Client: My target is a CheW-like domain-containing protein from Chlorobiales, possibly just one domain of it: MGEINLDEVNTLSSDAIKWLGNLEAEKTRSNIEAEDEAREQYIVVLVSDREIAFRVTDIEAILNVQRVSPVPGVPKYVLGICNVRGEITSVVNLHTILGLDQRRKSRRDRAAEKMVIVHGEIFSVGFLVDSVLDVIRVAEREVVKINAADGELSHIAPLSRGLYARPGEENRANDVILMDTERLLGTKELSQFQ

My starting design is a 91-residue minibinder: MLLEKLEELVELSGVRAEVLAFESVNEDGEEVYLIFVFKEDENGRFRDINPEEPIEVIKSEYEKKEENKEELLELFEEIYEKIEKVVEESR

Folding the sequences together gives this model.
């Protein structure tokens, strides 16, 4: 309790606390802005053996999978529904939508599973992902369009903004697939959830 | 927002990490903020260092404490200690 944070901050106004934080943040932001153009923040998730990324601003919520209620009679790619702040949201297997093979999981792997609620302009959909991996900041110039002739990625290309190559990574199979939320939610499989 | 305050605390600590907070629901049905801590590794990647147990903050408790600066700062100290522990354990 002798730390500086309790007594010193307790005597400071909200404006003084913001000023101190802004001074440190301003130095960091100034360096970033001087070196690069605007960057978008993405959260990177694991889906099967692929790294998939969503814009952080497109994410409404992240939940544990146990909150998904199964619904009889739905397509196999639909896991069920969840209640997000009073709204019923469909939850789907992202690996199925992207045409990726589902891998067998250990109990530890299942403990890392998350459901990512992604919102578009009209509606939201929940995606089961294997885990959250990391966060990246992506400039438009760093996005490489997926070659439509690339067989494995041909199904994913129309749903994505492109690929992001991690610095120092030479294996293109490890590139991060950046999802385009509106294109993804506009598919026949998902747009029916309104 | 909660995220901006947590980012400031992490930067002041000198730990090279990023923090993201998302809305969620815990096992008891309570609304929470789910807080992910991404620590920079030797390759410059900001990896989620505790993917099985993200930090939870009960939303209604945060909102009550937001009206009282002393209580809010105590809450942030508790969150910061959890972040520091996760970072230490990740070594």
């Amino acid at each position: 309790m002798g730390e500086i944070n309790l007594d010193e901050v307790n005597t400071l106004s909200s404006d003084a606390i913001k000023w101190l934080g802004n001074l440190e943040a301003e130095k960091t932001r100034s360096n970033i802005e001087a070196e690069d153009e605007a960057r978008e923040q993405y959260i990177v998730v694991l889906v099967s053996d692929r790294e998939i990324a969503f814009r952080v601003t497109d994410i409404e919520a992240i939940l544990n999978v146990q909150r998904v209620s199964p619904v009889p009679g739905v397509p196999k790619y639909v896991l069920g529904i969840c209640n997000v702040r009073g709204e019923i949201t469909s939850v789907v297997n992202l690996h199925t939508i992207l045409g990726l093979d589902q891998r067998r999981k250990s109990r530890r792997d299942r403990a890392a599973e998350k459901m990512v609620i992604v919102h578009g302009e009209i509606f939201s959909v929940g995606f089961l992902v294997d885990s959250v991996l990391d966060v990246i900041r992506v400039a438009e110039r760093e996005v490489v369009k997926i070659n439509a002739a690339d067989g494995e990625l041909s199904h994913i290309a129309p749903l994505s903004r492109g690929l992001y190559a991690r610095p120092g990574e030479e294996n293109r199979a490890n590139d991060v697939i950046l999802m385009d939320t509106e294109r993804l939610l506009g598919t026949k499989e998902l747009s029916q959830f309104q | 927002m909660l995220l901006e305050k947590l980012e400031e605390l992490v930067e002041l600590s000198g730990v090279r990490a990023e923090v993201l907070a998302f809305e969620s629901v815990n096992e008891d049905g309570e609304e929470v903020y789910l807080i992910f801590v991404f620590k920079e590794d030797e390759n410059g990647r900001f990896r989620d260092i505790n993917p099985e147990e993200p930090i939870e903050v009960i939303k209604s408790e945060y909102e009550k404490k937001e009206e009282n600066k002393e209580e809010l700062l105590e809450l942030f100290e508790e969150i910061y200690e959890k972040i520091e522990k996760v970072v230490e354990e990740s070594r």

How does it sit?

Consultant: All structures and binding effects here are computed, not measured. The binder presents its strands to the target. Binder Phe22, Leu34, Phe36 and Phe38 cover a hydrophobic patch including target Ile43, Ile62, Val132 and Val135. Binder Glu23, Phe46 and Asp48 form backbone hydrogen bonds with target Ile62, Val135 and Leu133, respectively, and salt bridges line the rim.

Client: Does the E18G, F38R variant bind more tightly or more loosely than that baseline?

Consultant: Far more loosely, by prediction, with no reliable placement on the target. In the baseline's strands, Glu18 bonds with target Gln41 and Arg137, while Phe38 rests on target Ile43, Val132, Asp134 and Val135. Glycine removes those polar links and arginine brings charge to a largely oily patch. Either could be responsible.

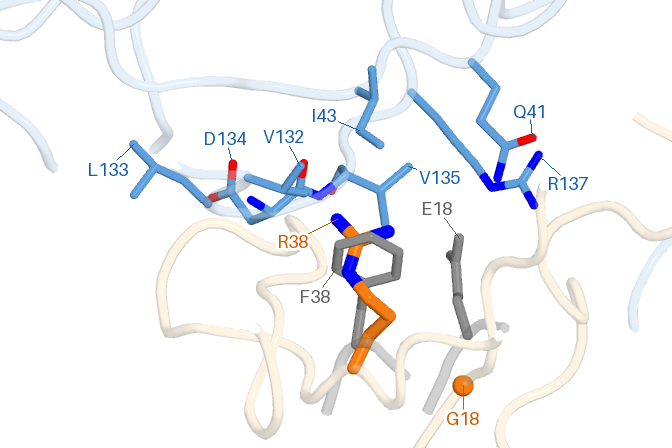
F38R and E18G, laid onto the earlier pose near target Ile43, Val135 and Arg137, with old side chains gray, new ones orange and target residues blue. In every panel, a dashed line is a polar contact in that particular model; some don't hold up in repeat predictions, and the text doesn't count them.

Client: Which way does affinity move with L2R, E7K and E23H?

Consultant: Upward in the prediction, so this becomes the baseline. In the first strand, His23 gives up glutamate's salt bridge to target Arg85 but lies against Arg85 and Ala61, keeping the backbone bond to target Ile62. Packing may suit this spot better than charge, though the credit is shared with positions 2 and 7, which make no lasting contact. Binder Phe76 also reaches target Trp19.

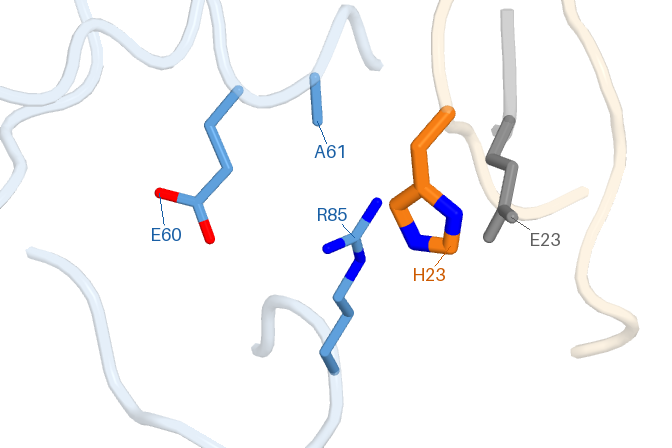
E23H beside target Glu60, Ala61 and Arg85.

Client: For G29D with E84K, what is the direction of any change?

Consultant: Predicted binding improves, and both substitutions carry forward. Gly29, in the second strand, only grazes target Arg67, whereas aspartate forms a salt bridge with it. That charge pairing is the likeliest explanation, although it is not separated from Lys84, which stays off the target in the third helix.

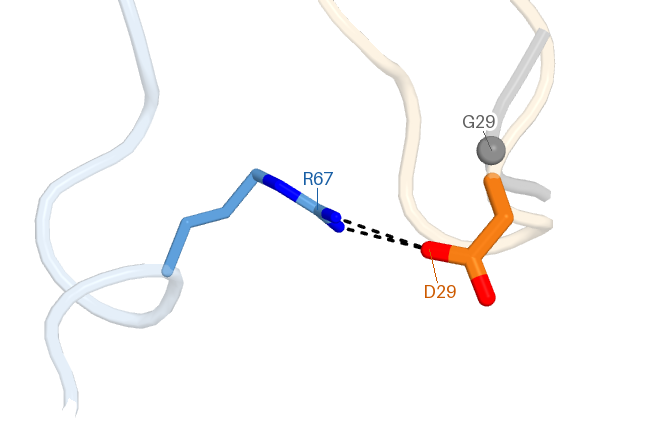
G29D beside target Arg67.

Client: Does K69E with L73K enhance affinity?

Consultant: No, computed affinity is comparable, and the baseline stays. Both lie in the third helix. Position 69 has no persistent contact with either charge. Leu73 leans on target Leu20, which lysine only brushes, so that hydrophobic contact seems to contribute little in this pose.

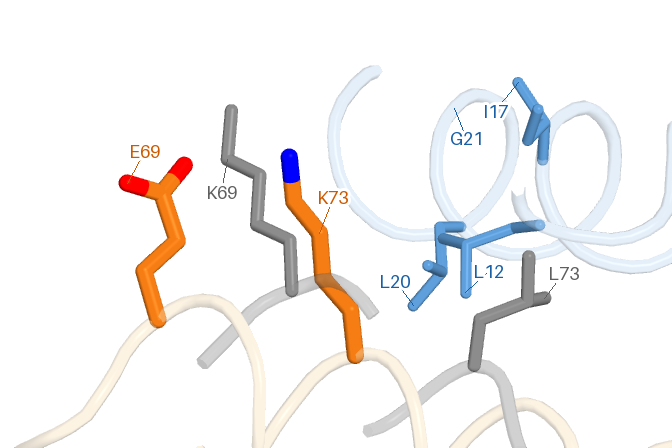
L73K and K69E, with target Leu12, Ile17 and Leu20.

Client: Does the D48L, E52D, K69E variant outperform the baseline?

Consultant: No, they are predicted to perform alike, so nothing is kept. In the third strand, Leu48 retains the backbone bond to target Leu133 and adds packing on target Val132. The shorter Asp52 loses its loop's salt bridge to target Arg108, and position 69 remains out of contact. The pose shifts, and gains may offset losses.

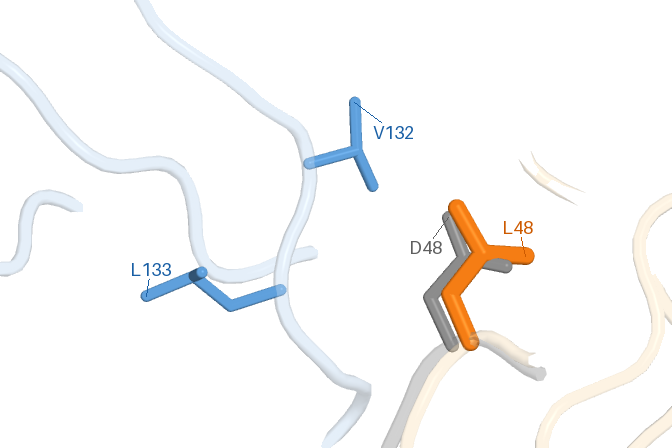
D48L beside target Val132 and Leu133.

Client: Is the S13R, V15I, H23M variant a weaker or stronger partner?

Consultant: Stronger, the predictions suggest, and it becomes the baseline. In the first helix, Arg13 forms a salt bridge with target Asp15, where serine had no regular contact. Met23 preserves histidine's contacts, and loop residue 15 stays uninvolved. The pose shifts, bringing binder Lys5 onto target Leu23 and binder Glu8 onto target Trp19 and Asn22. I suspect this helix contact helps, but no substitution is isolated.

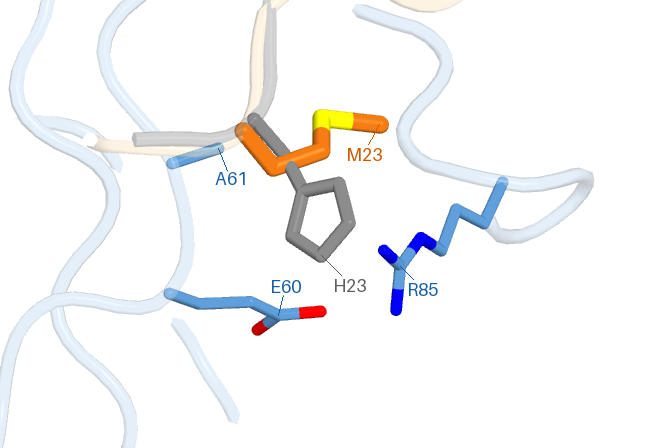
H23M beside target Glu60, Ala61 and Arg85.

Client: Is binding tighter or looser with K5F and F36Y?

Consultant: Much looser, as modelled. Lys5 lies along target Trp19, Leu23 and Glu26, with a backbone hydrogen bond to Trp19. Phenylalanine meets target Leu20 and Glu24 instead, and binder Glu8 loses its hold as the pose moves. In the second strand, Phe36 sits against target Ile62, Lys114 and Val132, but tyrosine hardly makes contact. Its hydroxyl may fit poorly there.

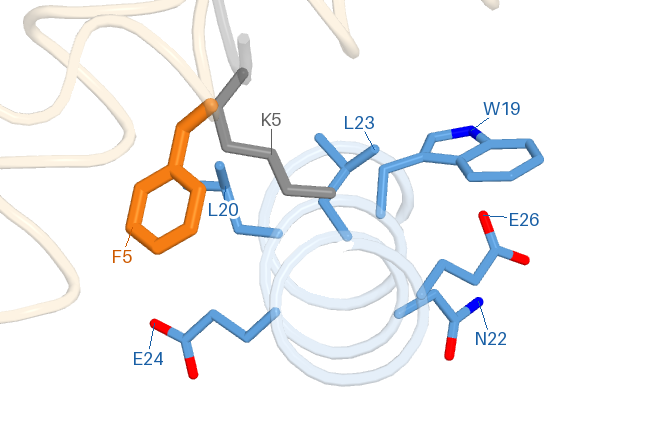
K5F among target Trp19, Leu20, Leu23, Glu24 and Glu26.

Client: Where does affinity go with V25E and F46L?

Consultant: Sharply downward in the calculation, with no dependable pose. Val25, in the first strand, rests against target Arg67, and Phe46, in the third, bonds through its backbone to target Val135. Glutamate might seem to suit arginine, and leucine can make the same backbone bond, so these contacts leave the loss unexplained.

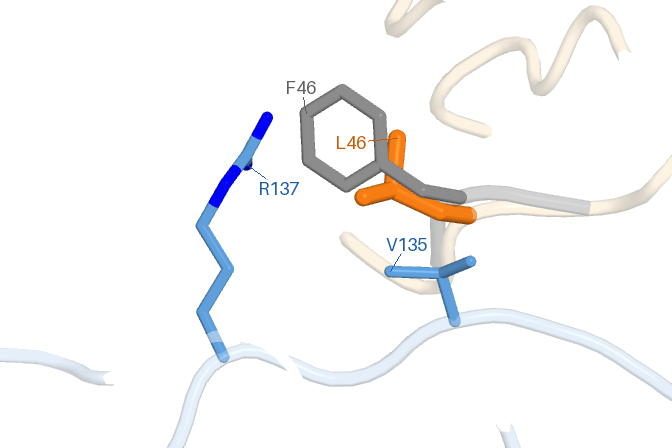
F46L beside target Val135 and Arg137.

Client: How does binding change with K5W, F46K and E77V?

Consultant: It is predicted to deteriorate greatly. Trp5 touches target Leu20 and Leu23 but loses lysine's contacts with Trp19 and Glu26. Lys46 keeps the backbone bond and packs against target Val135. Val77, in the third helix, reaches target Leu12, where glutamate only skimmed Ala16. Yet binder Glu8 leaves target Asn22, and binder Leu12 leaves target Lys18. The new packing apparently cannot compensate for a disturbed first helix.

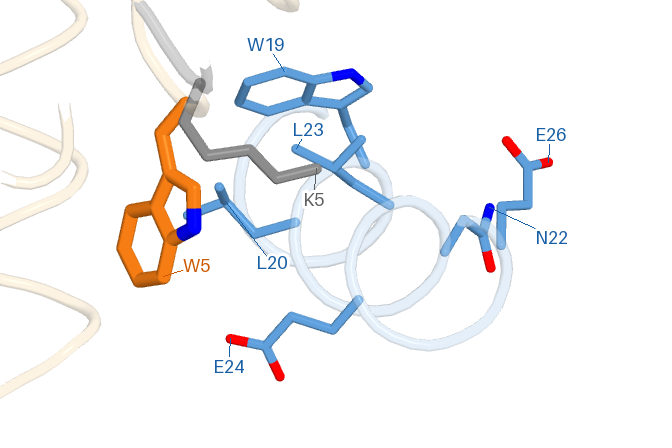
K5W among target Trp19, Leu20, Leu23 and Glu26.

Client: Is affinity enhanced by R13L, L20M and F46L?

Consultant: No, expected affinity is greatly diminished. Leu13 cannot form the salt bridge to target Asp15, and the first helix again loses target Asn22 and Lys18. That may outweigh Met20, in the first strand, extending beyond target Val135 to Ile43 and Val56. Leu46 keeps its backbone bond, so F46L does not always abolish the pose.

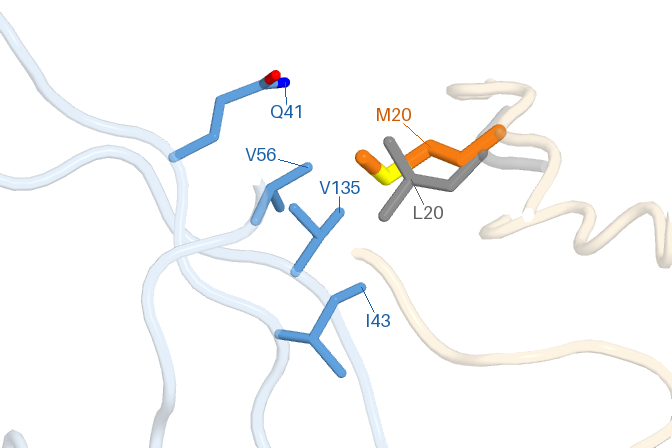
L20M near target Ile43, Val56 and Val135.

Client: Does E31W with L73Y outperform the baseline?

Consultant: No, it underperforms by a wide predicted margin. In the second strand, Trp31 trades glutamate's salt bridge with target Arg85 for packing on Val84 and Arg85. Tyr73 keeps leucine's contacts with target Ala16 and Trp19 but loses Leu20. Binder Lys5 and Glu8 also lose hydrogen bonds, so the larger ring may crowd the helices, though the missing salt bridge could matter too.

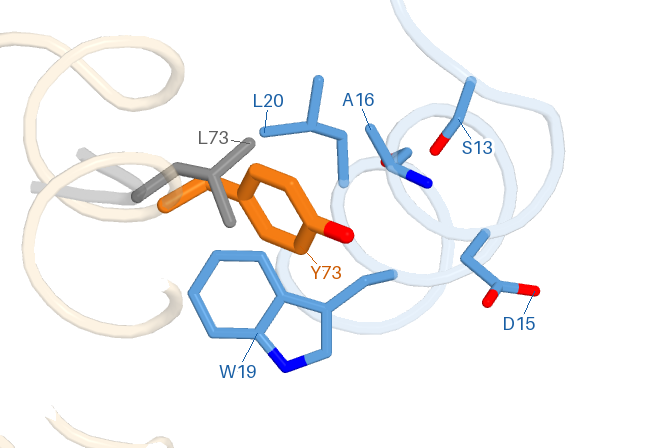
L73Y near target Ala16, Trp19 and Leu20.

Client: Do L34R and F46I make a weaker or stronger partner?

Consultant: Far weaker, it appears from the prediction, which finds no convincing pose. Leu34, in the second strand, covers target Ile62, an unwelcoming neighbor for a charged arginine. Isoleucine could also disturb the strand where Phe46 pairs with target Val135. I cannot separate the two.

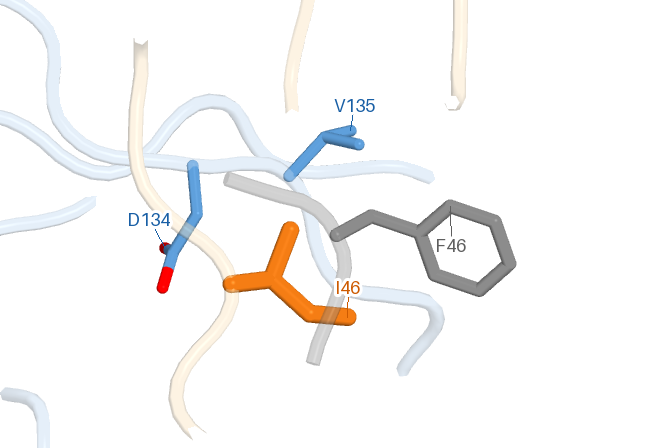
F46I, laid onto the earlier pose beside target Asp134 and Val135.

Client: Does R2V with R13K tighten or loosen binding?

Consultant: It loosens predicted binding considerably. Arg2, near the chain's start, only skirts target Leu23 and Glu26, and valine makes no stable contact. Lys13 keeps the positive charge yet loses target Asp15. The pose shifts, and binder Lys5 comes off target Trp19 and Leu23. Arginine's longer reach and broader hydrogen bonding may matter at position 13.

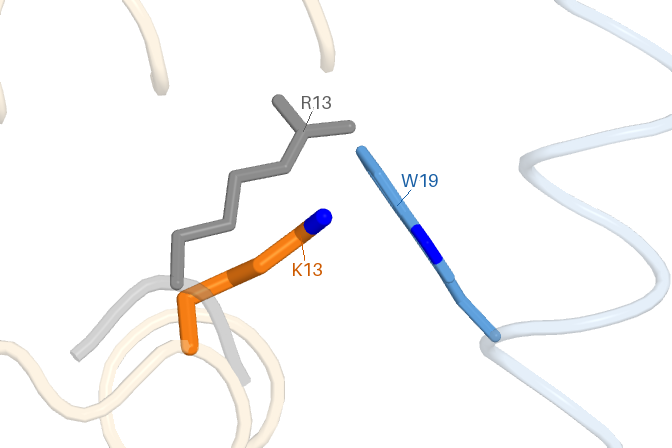
R13K near target Trp19, with the old binder laid onto the new pose.

Client: Which direction does affinity take with R13K, F38G and R47F?

Consultant: Steeply downward, as computed, and the pose is uncertain. Glycine removes the Phe38 ring from the patch around target Ile43 and Val135, while lysine again replaces the partner of target Asp15. Both are plausible causes. Arg47, in the third strand, has only glancing contact with target Leu133 and Asp134 to lose.

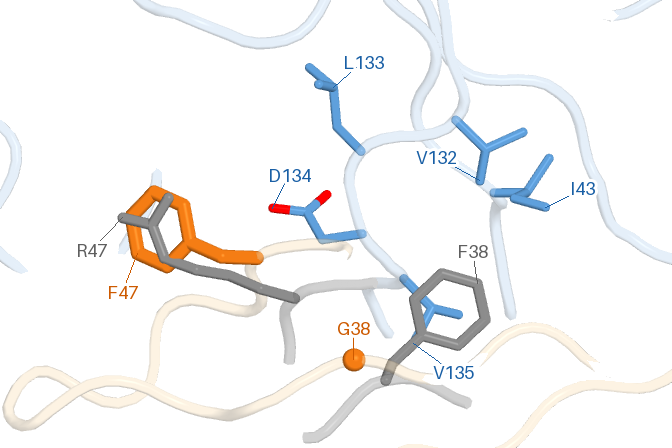
F38G and R47F, laid onto the earlier pose near target Ile43, Val132, Asp134 and Val135.

Client: What change in binding comes with R2F, R13M and D48R?

Consultant: Modelled binding deteriorates. Phe2 and Met13 have no sustained contact, so the salt bridge to target Asp15 is gone. Arg48 keeps the backbone bond to target Leu133 and packs on Val132, but puts positive charge near target Lys114. The pose shifts, and both the repulsion and the lost bridge may contribute.

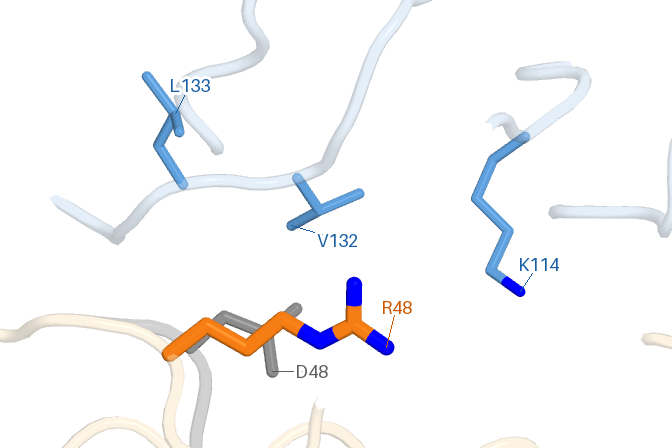
D48R near target Lys114, Val132 and Leu133.

Client: Does the L34A, F36Y, K69A variant show enhanced affinity?

Consultant: No, predicted affinity is much diminished. Ala34 no longer reaches target Ile62, and Tyr36 keeps Ile62 but loses Lys114 and Val132. In this baseline, Lys69 lies on target Leu20 and forms a salt bridge with Glu24, while alanine scarcely touches either. The strands and the helices both lose contact, so the cost is probably shared.

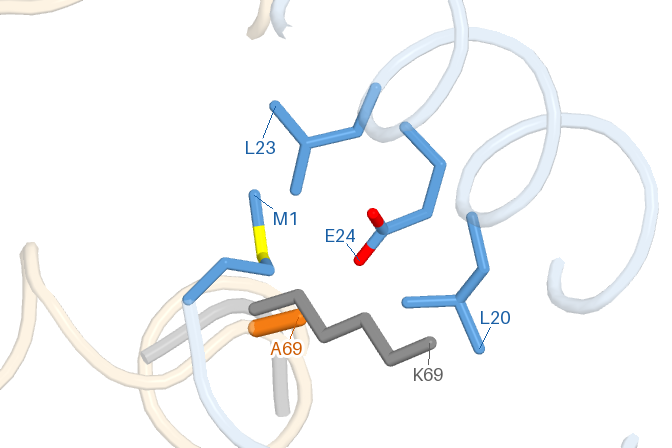
K69A near target Leu20, Leu23 and Glu24.

Client: Which design is best overall?

Consultant: The baseline carrying L2R, E7K, S13R, V15I, E23M, G29D and E84K. It has a confidently modelled interface and is predicted to bind far better than the start: MRLEKLKELVELRGIRAEVLAFMSVNEDDEEVYLIFVFKEDENGRFRDINPEEPIEVIKSEYEKKEENKEELLELFEEIYEKIKKVVEESR

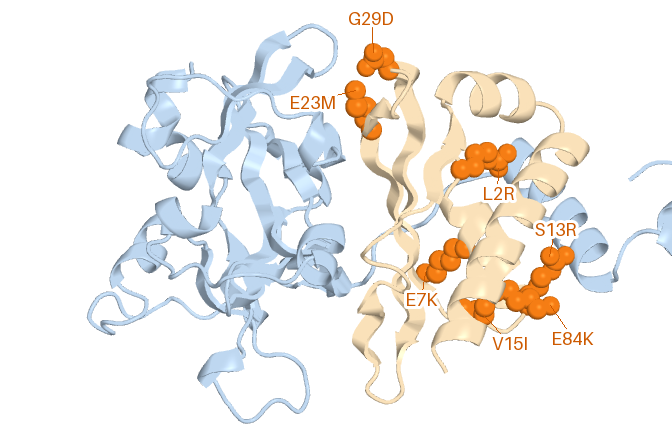
The final complex, with the target pale blue, the binder pale orange and side chains that differ from the start as orange spheres.

Client: So what does this target want from a binder?

Consultant: The predictions favor hydrophobic side chains at binder Phe22, Leu34, Phe36 and Phe38, covering target Ile43, Ile62 and Val132, with backbone pairing at positions 23, 46 and 48. They favor an uncharged packing residue at 23, and acids at 29 and 31 facing target Arg67 and Arg85.

They also favor gripping the target helix around Trp19 with binder Lys5, Glu8, Leu9, Leu12, Leu73 and Phe76, flanked by Arg13 pairing with target Asp15 and Lys69 with target Glu24.

They argue against charged or tiny residues at 34 and 38, tyrosine at 36, aromatics at 5 or 73, and replacing Arg13, even with lysine. Every variant replacing Phe46 also fares much worse, though its contacts do not show why. Since the substitutions always come in groups, each of these preferences is an inference.